Interviewer: The target is dihydroneopterin aldolase from Euryhalocaulis, and the binder is a nanobody. Residues are numbered sequentially along each chain.
Target sequence: MAQVSIQIQALKIVASIGVWARERTTPQPIEIDITAWLNAAPQHDKLEETASYDDIAKAAQMVADRRHHDLIETLAVDICKEVVAMGAVESAEVRVTKIPQTVNAEALTATAKL
Starting nanobody: QVQLVESGGGLAQAGGSLRLSCAASGRTFSSYAIAWFRQPPGKEREFVAAGRGSGDRWYYADSVKGRFTISRDNAKNTVYLQMNSLKPEDTAVYYCAAKRFNSFTLAELYDYWGQGTQVTVSS

The two are predicted to dock like this:
């Protein structure tokens, strides 16, 4: 039995995220990686058999837009929950990456799996 | 295009049960994900339960897990919400919503909506 996944790599969005006061008023760029494992491999080459990547991207954007998130961990979990709620998805992995404010590193990444 | 009509609302006592129906008209009901949302008095609309047309999986809000069961009869173009162990907190207008293929917990992503049916649970 084939196991099939769909991955969106480096979805670029601008989000209200972070614990600093400036971050609550100034949206910042983040990147989101999303992998969705399907319940079953498509048998008839039809959109109804899969999780549309357009829908996955819309869900991620909407979750980010609905409110400010203090933690990228929380945003990753919330997006992951929407992806697994899509019906065609058995499990998902979501990574959210931002540029850190205080740590001398190139990126800060949080990963959620469901 | 699909039109949705909810029915089965009414008055129930705490601890009781109601079964809501969402009847769909239009073509190809089986390709639609169906969701239930509710709007309690003075509060924002909130997610209750959803699933896609294949009927593989049903996703429930934590507040209703174990008490509410969604089911689907594609031959009758109808989705049901069986509500057991009702609480006064379940008082709300209940809406069904539809979108092709995938379900979501976010109301904004649904294209078609019923007009709602009132559920009132008295203590």
């Amino acid at each position: 039995m084939a196991q099939v996944s769909i991955q969106i790599q480096a979805l670029k969005i601008v989000a209200s995220i972070g614990v600093w006061a400036r971050e609550r008023t100034t949206p910042q760029p983040i990147e989101i990686d999303i992998t969705a494992w399907l319940n079953a491999a498509p048998q008839h080459d039809k959109l109804e058999e899969t999780a549309s990547y357009d829908d996955i991207a819309k869900a991620a954007q909407m979750v980010a837009d609905r409110r400010h998130h203090d933690l990228i961990e929380t945003l990753a979990v919330d997006i992951c929950k929407e992806v697994v709620a899509m019906g065609a998805v058995e499990s998902a992995e979501v990574r959210v990456t931002k540029i850190p404010q205080t740590v001398n590193a190139e990126a800060l990444t949080a990963t959620a799996k469901l | 295009q699909v039109q949705l009509v909810e029915s089965g609302g009414g008055l129930a006592q705490a601890g009781g049960s109601l079964r809501l129906s969402c009847a769909a008209s239009g073509r190809t009901f089986s390709s639609y994900a169906i969701a239930w949302f509710r709007q309690p008095p003075g509060k924002e609309r909130e997610f209750v339960a959803a699933g896609r047309g294949s009927g593989d999986r049903w996703y429930y809000a934590d507040s209703v897990k174990g008490r509410f069961t969604i089911s689907r009869d594609n031959a009758k173009n109808t989705v049901y919400l069986q509500m057991n162990s009702l609480k006064p907190e379940d008082t709300a207008v209940y809406y069904c919503a539809a979108k092709r293929f995938n379900s979501f917990t976010l109301a904004e992503l649904y294209d078609y909506w019923g007009q709602g049916t009132q559920v009132t649970v008295s203590s």
Structures and outcomes alike are computed: a structure prediction model's interface score, not an assay, labels each mutation. Round 1 pairs Asp56 to Ile with Phe104 to Tyr in the nanobody. How does it fare?

Designer: The pair is predicted to be strongly damaging, so the working design stays as it is. In that design, binder Asp56, in CDR2, only brushes target Asn39 and Gly87, while Phe104, in CDR3, lies against target Asp55, Ala59 and Met86. With both changed, the model finds no placement it trusts. Tyr adds a polar hydroxyl to a ring that was wholly nonpolar, which may be part of the trouble, but the two changes can't be separated.

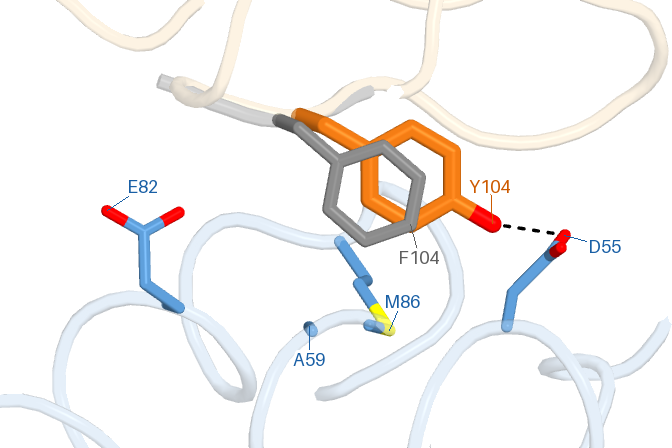
Binder Phe104 to Tyr, with the old side chain in gray, the new one in orange and target residues Asp55, Ala59, Glu82 and Met86 in blue. Only one of the repeated predictions is pictured each time, with dashes for its possible hydrogen bonds; the discussion ignores those that don't recur across predictions.

Interviewer: Round 2 takes Arg57 to Gly and Ser103 to Ala together. What happens?

Designer: This pair comes out behind in the prediction and is not kept. Binder Arg57, in CDR2, hydrogen-bonds to target Asn39 and forms a salt bridge with target Glu90. Binder Ser103, in CDR3, hydrogen-bonds to the backbone of target Ala85. Neither contact survives in a reliable model. Both replacements lack a polar side chain, a likely reason for the loss, though the blame can't be divided.

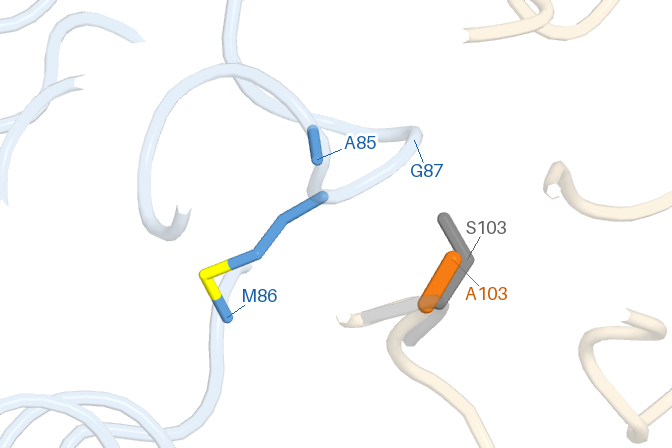
Binder Ser103 to Ala, near target residues Ala85, Met86 and Gly87.

Interviewer: In round 3, two CDR3 leucines change: Leu106 to Asp and Leu109 to Gly. Does the interface hold?

Designer: No, the calculation strongly disfavors it, and the starting sequence remains the working design. Leu106 rests on target Arg66 and Glu82, and Leu109 on target Ala59 and Met62. After the mutations, no dependable pose emerges. The pair swaps two nonpolar side chains for a charged one and for none at all, so lost nonpolar contact is a reasonable inference.

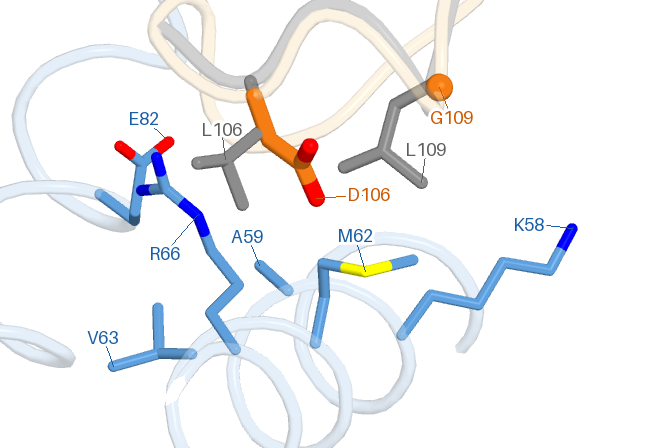
Binder Leu106 to Asp and Leu109 to Gly, laid onto the earlier design's pose, with target residues Lys58, Ala59, Met62, Val63, Arg66 and Glu82.

Interviewer: Round 4 goes back to CDR2, with Arg57 to Lys and Tyr59 to Trp. Is that gentler?

Designer: It is still computed to be unfavorable, and the pair is dropped. Arg57 starts with its hydrogen bond to target Asn39 and its salt bridge with target Glu90, while binder Tyr59 sits against target Ala85. The model no longer places the nanobody with confidence. Lys keeps the positive charge, so loss of charge can't be the explanation. Trp's extra bulk is one possibility, but the contacts don't settle it.

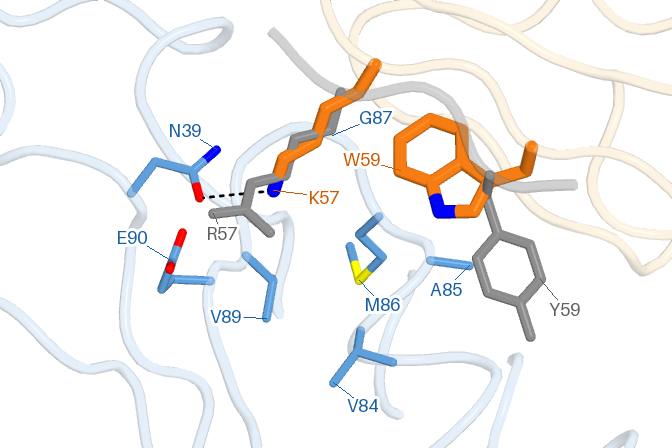
Binder Arg57 to Lys and Tyr59 to Trp, near target residues Asn39, Val84, Ala85, Met86, Gly87, Val89 and Glu90.

Interviewer: Next, round 5 combines Arg52 to Thr in CDR2 with Phe104 to Val in CDR3. What does the prediction say?

Designer: The modelled interface deteriorates, and neither mutation is carried forward. Arg52 had hydrogen-bonded to the backbone of target Glu48, and Phe104 had covered target Asp55, Ala59 and Met86. Those contacts can't be traced in the variant, because its pose is unreliable. Both new side chains are smaller, so they probably fill less of the interface, but which one matters more is unknown.

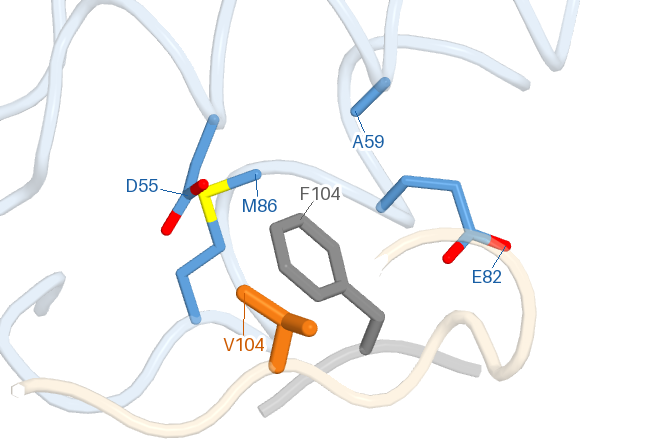
Binder Phe104 to Val, near target residues Asp55, Ala59, Glu82 and Met86.

Interviewer: Round 6 is a single mutation, Thr105 to Trp. Where does that leave CDR3?

Designer: It is predicted to be severely damaging, so Thr105 stays. That residue touches target Glu82 and hydrogen-bonds to it through both its backbone and its side chain. With Trp, the model loses any convincing arrangement. The likely reason is size: Trp is far larger than Thr. This time the mutation stands alone, so the outcome belongs to it.

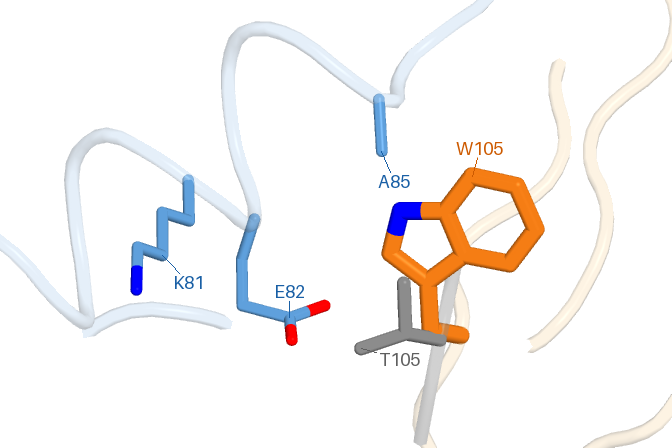
Binder Thr105 to Trp, near target residues Lys81, Glu82 and Ala85.

Interviewer: Position 105 changes again in round 7, now to Asn, alongside Arg52 to Leu. Any better?

Designer: The pair falls far behind in the prediction, and the working design is unchanged. At stake are Arg52's hydrogen bond to the backbone of target Glu48 and Thr105's contacts with target Glu82. Neither can be followed into the variant, which has no trustworthy pose. Leu's side chain can't hydrogen-bond, which may cost the Glu48 contact, but the share due to Asn105 is unclear.

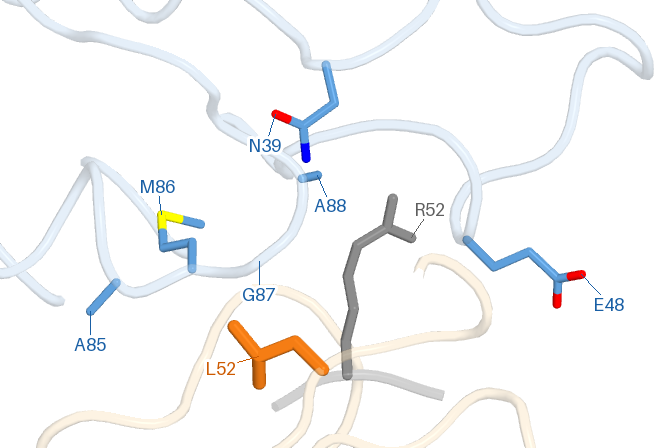
Binder Arg52 to Leu, laid onto the earlier design's pose, with target residues Asn39, Glu48, Ala85, Met86, Gly87 and Ala88.

Interviewer: Round 8 tries Thr105 to Ile on its own. What does a nonpolar side chain do there?

Designer: It is computed to be favorable, and Ile105 enters the working design. The side chain's hydrogen bond to target Glu82 goes, but the backbone one remains, and Ile now packs against target Lys81, Glu82 and Ala85. Neighboring binder Leu106 also gains contact with target Val63 and a backbone hydrogen bond to Glu82. The gain plausibly comes from a nonpolar side chain of moderate size making broader contact.

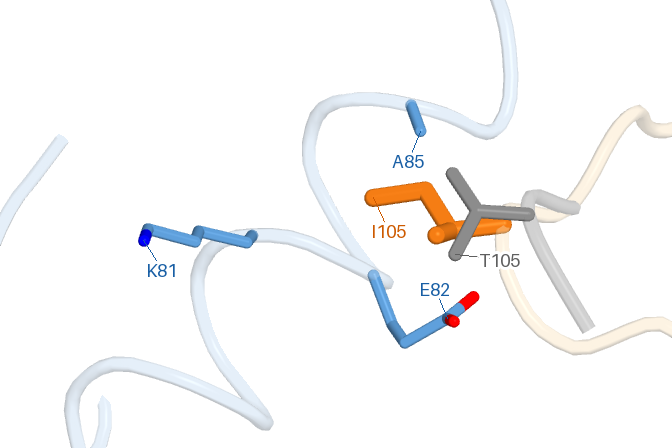
Binder Thr105 to Ile, near target residues Lys81, Glu82 and Ala85.

Interviewer: With Ile105 in place, round 9 makes Asn102 to Asp. That puts a negative charge near target Asp55. Does it matter?

Designer: The calculation favors the mutation, and Asp102 is kept. Asn102 had hydrogen-bonded to target Asp55 and touched target Met86. Asp102 still touches Met86, but its side chain now hydrogen-bonds to the backbone of target Gly87 and Ala88. Two like charges tend to repel, which fits the loss of the Asp55 contact; the new backbone bonds may more than repay it.

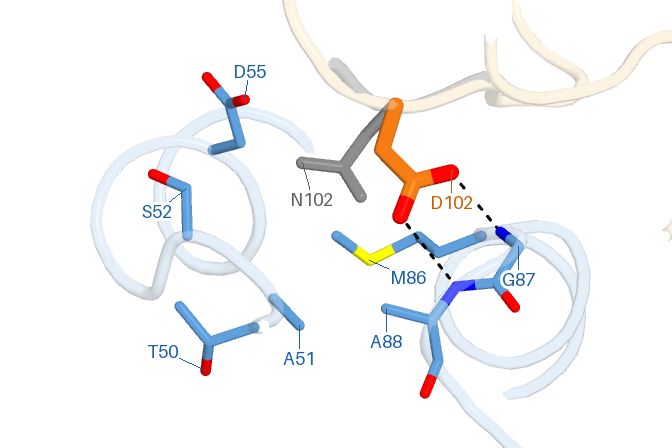
Binder Asn102 to Asp, near target residues Thr50, Ala51, Ser52, Asp55, Met86, Gly87 and Ala88.

Interviewer: Round 10 replaces that new residue, Asp102 to Phe. Could an aromatic ring use Met86 instead?

Designer: Not according to the model: the mutation is strongly disfavored, and Asp102 remains. Asp102's contact with target Met86 and its bonds to the backbone of Gly87 and Ala88 give way to a model with no credible pose. Phe's side chain can't form hydrogen bonds, so it can't replace the two to the loop.

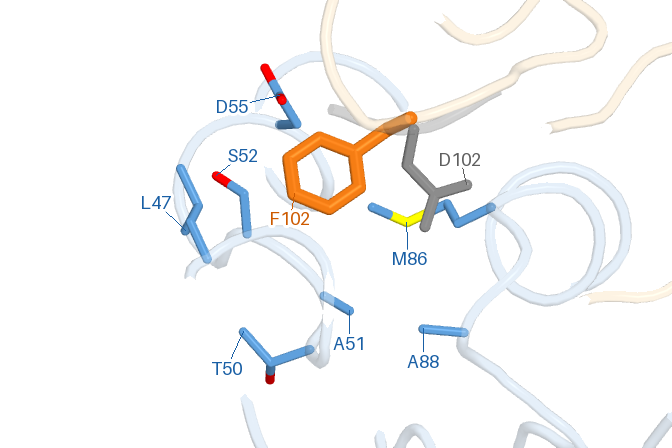
Binder Asp102 to Phe, near target residues Leu47, Thr50, Ala51, Ser52, Asp55, Met86 and Ala88.

Interviewer: Round 11 puts nonpolar side chains at two positions, Arg57 to Phe and Ser103 to Leu. What is the verdict?

Designer: The modelled interface deteriorates badly, and both changes are discarded. In the working design, Arg57 now packs on target Asn39 and hydrogen-bonds to the backbone of target Val89; Phe57 has only target Gly87 to lean on. Ser103's hydrogen bond to the backbone of target Ala85 disappears, leaving Leu103 with slight contact there and at Met86. Losing polar side chains that bond to the target's backbone is the likely common thread, though the two effects remain entangled.

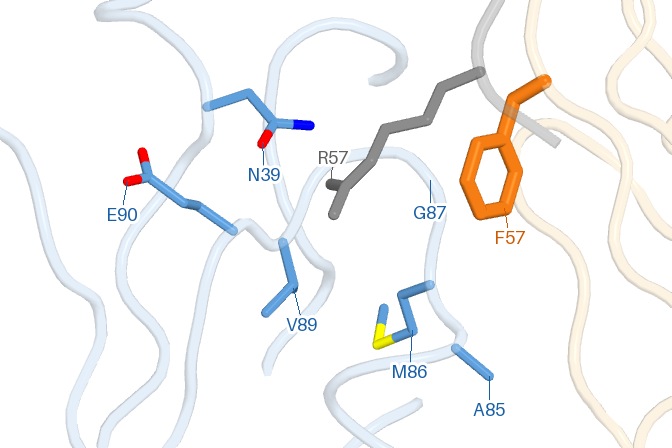
Binder Arg57 to Phe, near target residues Asn39, Ala85, Met86, Gly87, Val89 and Glu90.

Interviewer: Round 12 combines Tyr59 to Trp with Asp102 to Asn, which restores the original residue at 102. How does that come out?

Designer: Far behind, in the prediction, so Tyr59 and Asp102 both stay. Trp59 actually gains contacts, packing on target Val84 and Ala85 and hydrogen-bonding to the backbone of Val84. Asn102 keeps target Met86 but loses its bonds to the backbone of Gly87 and Ala88. Those lost bonds may outweigh what Trp adds, yet the pairing leaves Trp's own effect open.

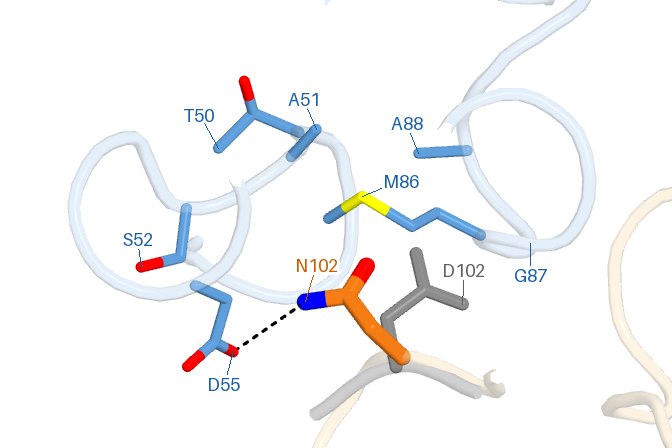
Binder Asp102 to Asn, near target residues Thr50, Ala51, Ser52, Asp55, Met86, Gly87 and Ala88.

Interviewer: For round 13, Asp56 becomes Gly and Lys99 becomes Arg. Is a like-for-like charge swap at 99 tolerated?

Designer: The pair is predicted to be advantageous, and both mutations join the working design. Arg99, in CDR3, keeps the salt bridge that Lys99 made with target Asp55, as its positive charge would suggest. Gly56 makes only glancing contact with target Asn39 and Gly87. Nearby, binder Arg57 gains hydrogen bonds to the backbone of target Val84 and Gly87, and Tyr59 reaches Val84. Which mutation brings the benefit can't be told.

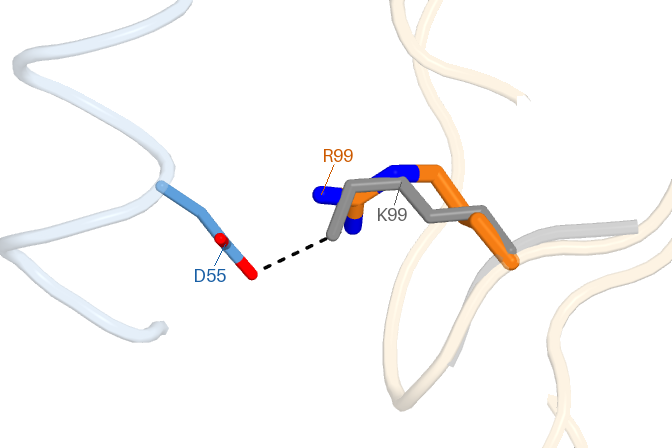
Binder Lys99 to Arg, near target residue Asp55.

Interviewer: Round 14 pairs Trp58 to Thr with Ser103 to His. What changes at the interface?

Designer: The pair comes out ahead in the prediction and is carried forward. Position 58, in CDR2, has no steady target contact before or after. His103 keeps the side-chain hydrogen bond to the backbone of target Ala85 and adds packing on target Met86, although a backbone hydrogen bond to Met86 is lost. His is both polar and aromatic, which suits that double role, but Thr58 may contribute too.

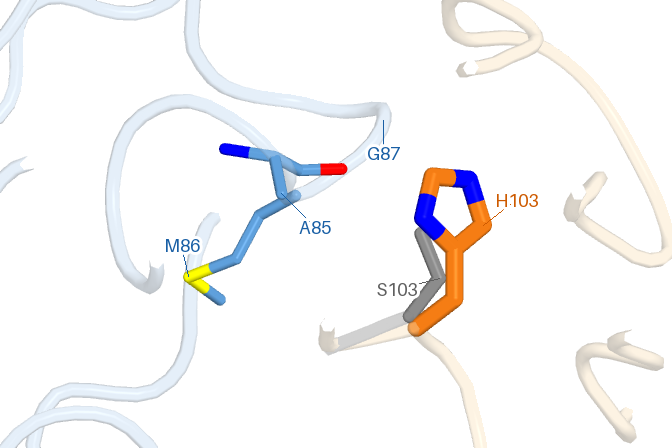
Binder Ser103 to His, near target residues Ala85, Met86 and Gly87.

Interviewer: Round 15 isolates Leu109 to Gly. Does the position matter by itself?

Designer: Yes, it is computed to be unfavorable, and Leu109 stays. Its packing on target Lys58 and Ala59 shrinks to a faint touch at Lys58 and Met62. Binder Glu108 also loses Met62, and Ile105 loses Lys81. Arg52, Ser54 and Phe104 pick up new contacts, evidently without making up the difference. Gly simply has no side chain to cover this surface.

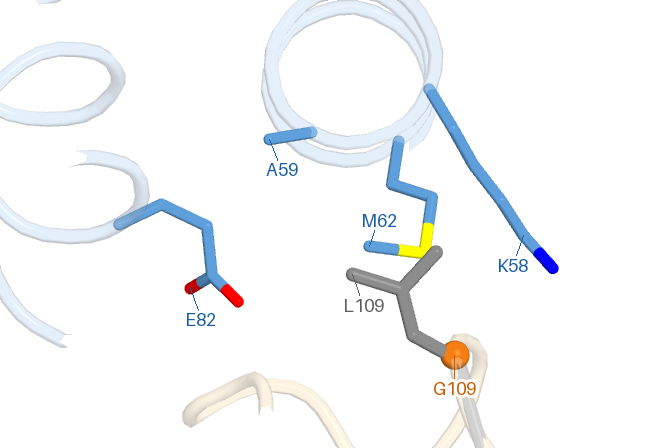
Binder Leu109 to Gly, near target residues Lys58, Ala59, Met62 and Glu82.

Interviewer: Round 16 is another single mutation, Phe104 to Asn. What does it show?

Designer: A heavy predicted loss, so Phe104 is retained. In the working design it packs on target Asp55, Ala59, Glu82 and Met86; with Asn, no secure pose is found. Asn is smaller, polar and not aromatic, a poor substitute for a ring with this much packing.

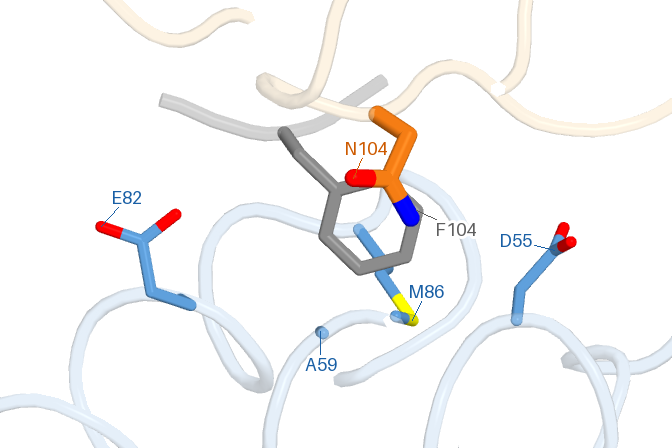
Binder Phe104 to Asn, near target residues Asp55, Ala59, Glu82 and Met86.

Interviewer: And round 17, Leu106 to Val? That is a modest trim.

Designer: Even so, it is disfavored by the calculation, and Leu106 stays. Val106 keeps target Met62 and the backbone hydrogen bond to Glu82, but loses contact with Val63 and Arg66. Arg52 and Ser54 gain contacts elsewhere, while Phe104 loses Glu82. The shorter side chain probably reaches too little of the surface.

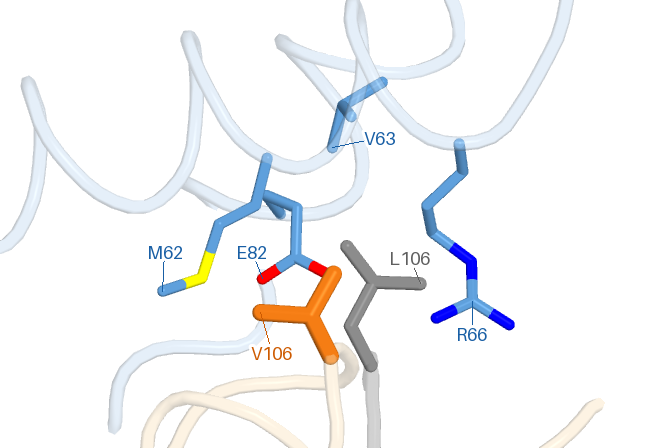
Binder Leu106 to Val, near target residues Met62, Val63, Arg66 and Glu82.

Interviewer: Which design leads overall?

Designer: The one from round 14, predicted to be far better than the start. It carries Gly56, Thr58, Arg99, Asp102, His103 and Ile105.
Final nanobody: QVQLVESGGGLAQAGGSLRLSCAASGRTFSSYAIAWFRQPPGKEREFVAAGRGSGGRTYYADSVKGRFTISRDNAKNTVYLQMNSLKPEDTAVYYCAARRFDHFILAELYDYWGQGTQVTVSS

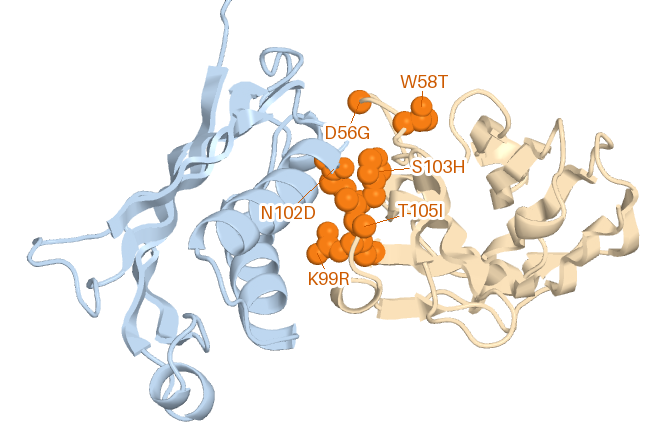
The whole final complex, with the target in pale blue, the binder in pale orange and the side chains that differ from the start as orange spheres.

Interviewer: So what does this target want from a binder?

Designer: The predictions favor a nonpolar CDR3 core set against the target's helices. Position 104 wants Phe: Asn alone fails, and Tyr and Val fail in pairs. Leu suits 106 and 109, where trimming either one alone is unfavorable. Position 105 favors Ile, while Trp is strongly disfavored.

Around that core, polar side chains serve the target's 84 to 89 stretch. Asp at 102 beats Asn and Phe, though Asn's return was tested only alongside Trp59. At 103, a side chain that bonds to the backbone of Ala85 looks best: His is favored, Ala and Leu are not, all in pairs. A positive charge at 99 faces target Asp55, with Arg at least tolerated.

In CDR2, the predictions favor keeping Arg52, Arg57 and Tyr59, but every replacement there came with a partner, so that advice is softer. Gly56 and Thr58 arrived in favorable pairs, and their own effects are unresolved. What to avoid is clearest in CDR3: polar or shortened side chains in the core, an oversized one at 105, and a nonpolar one at 102.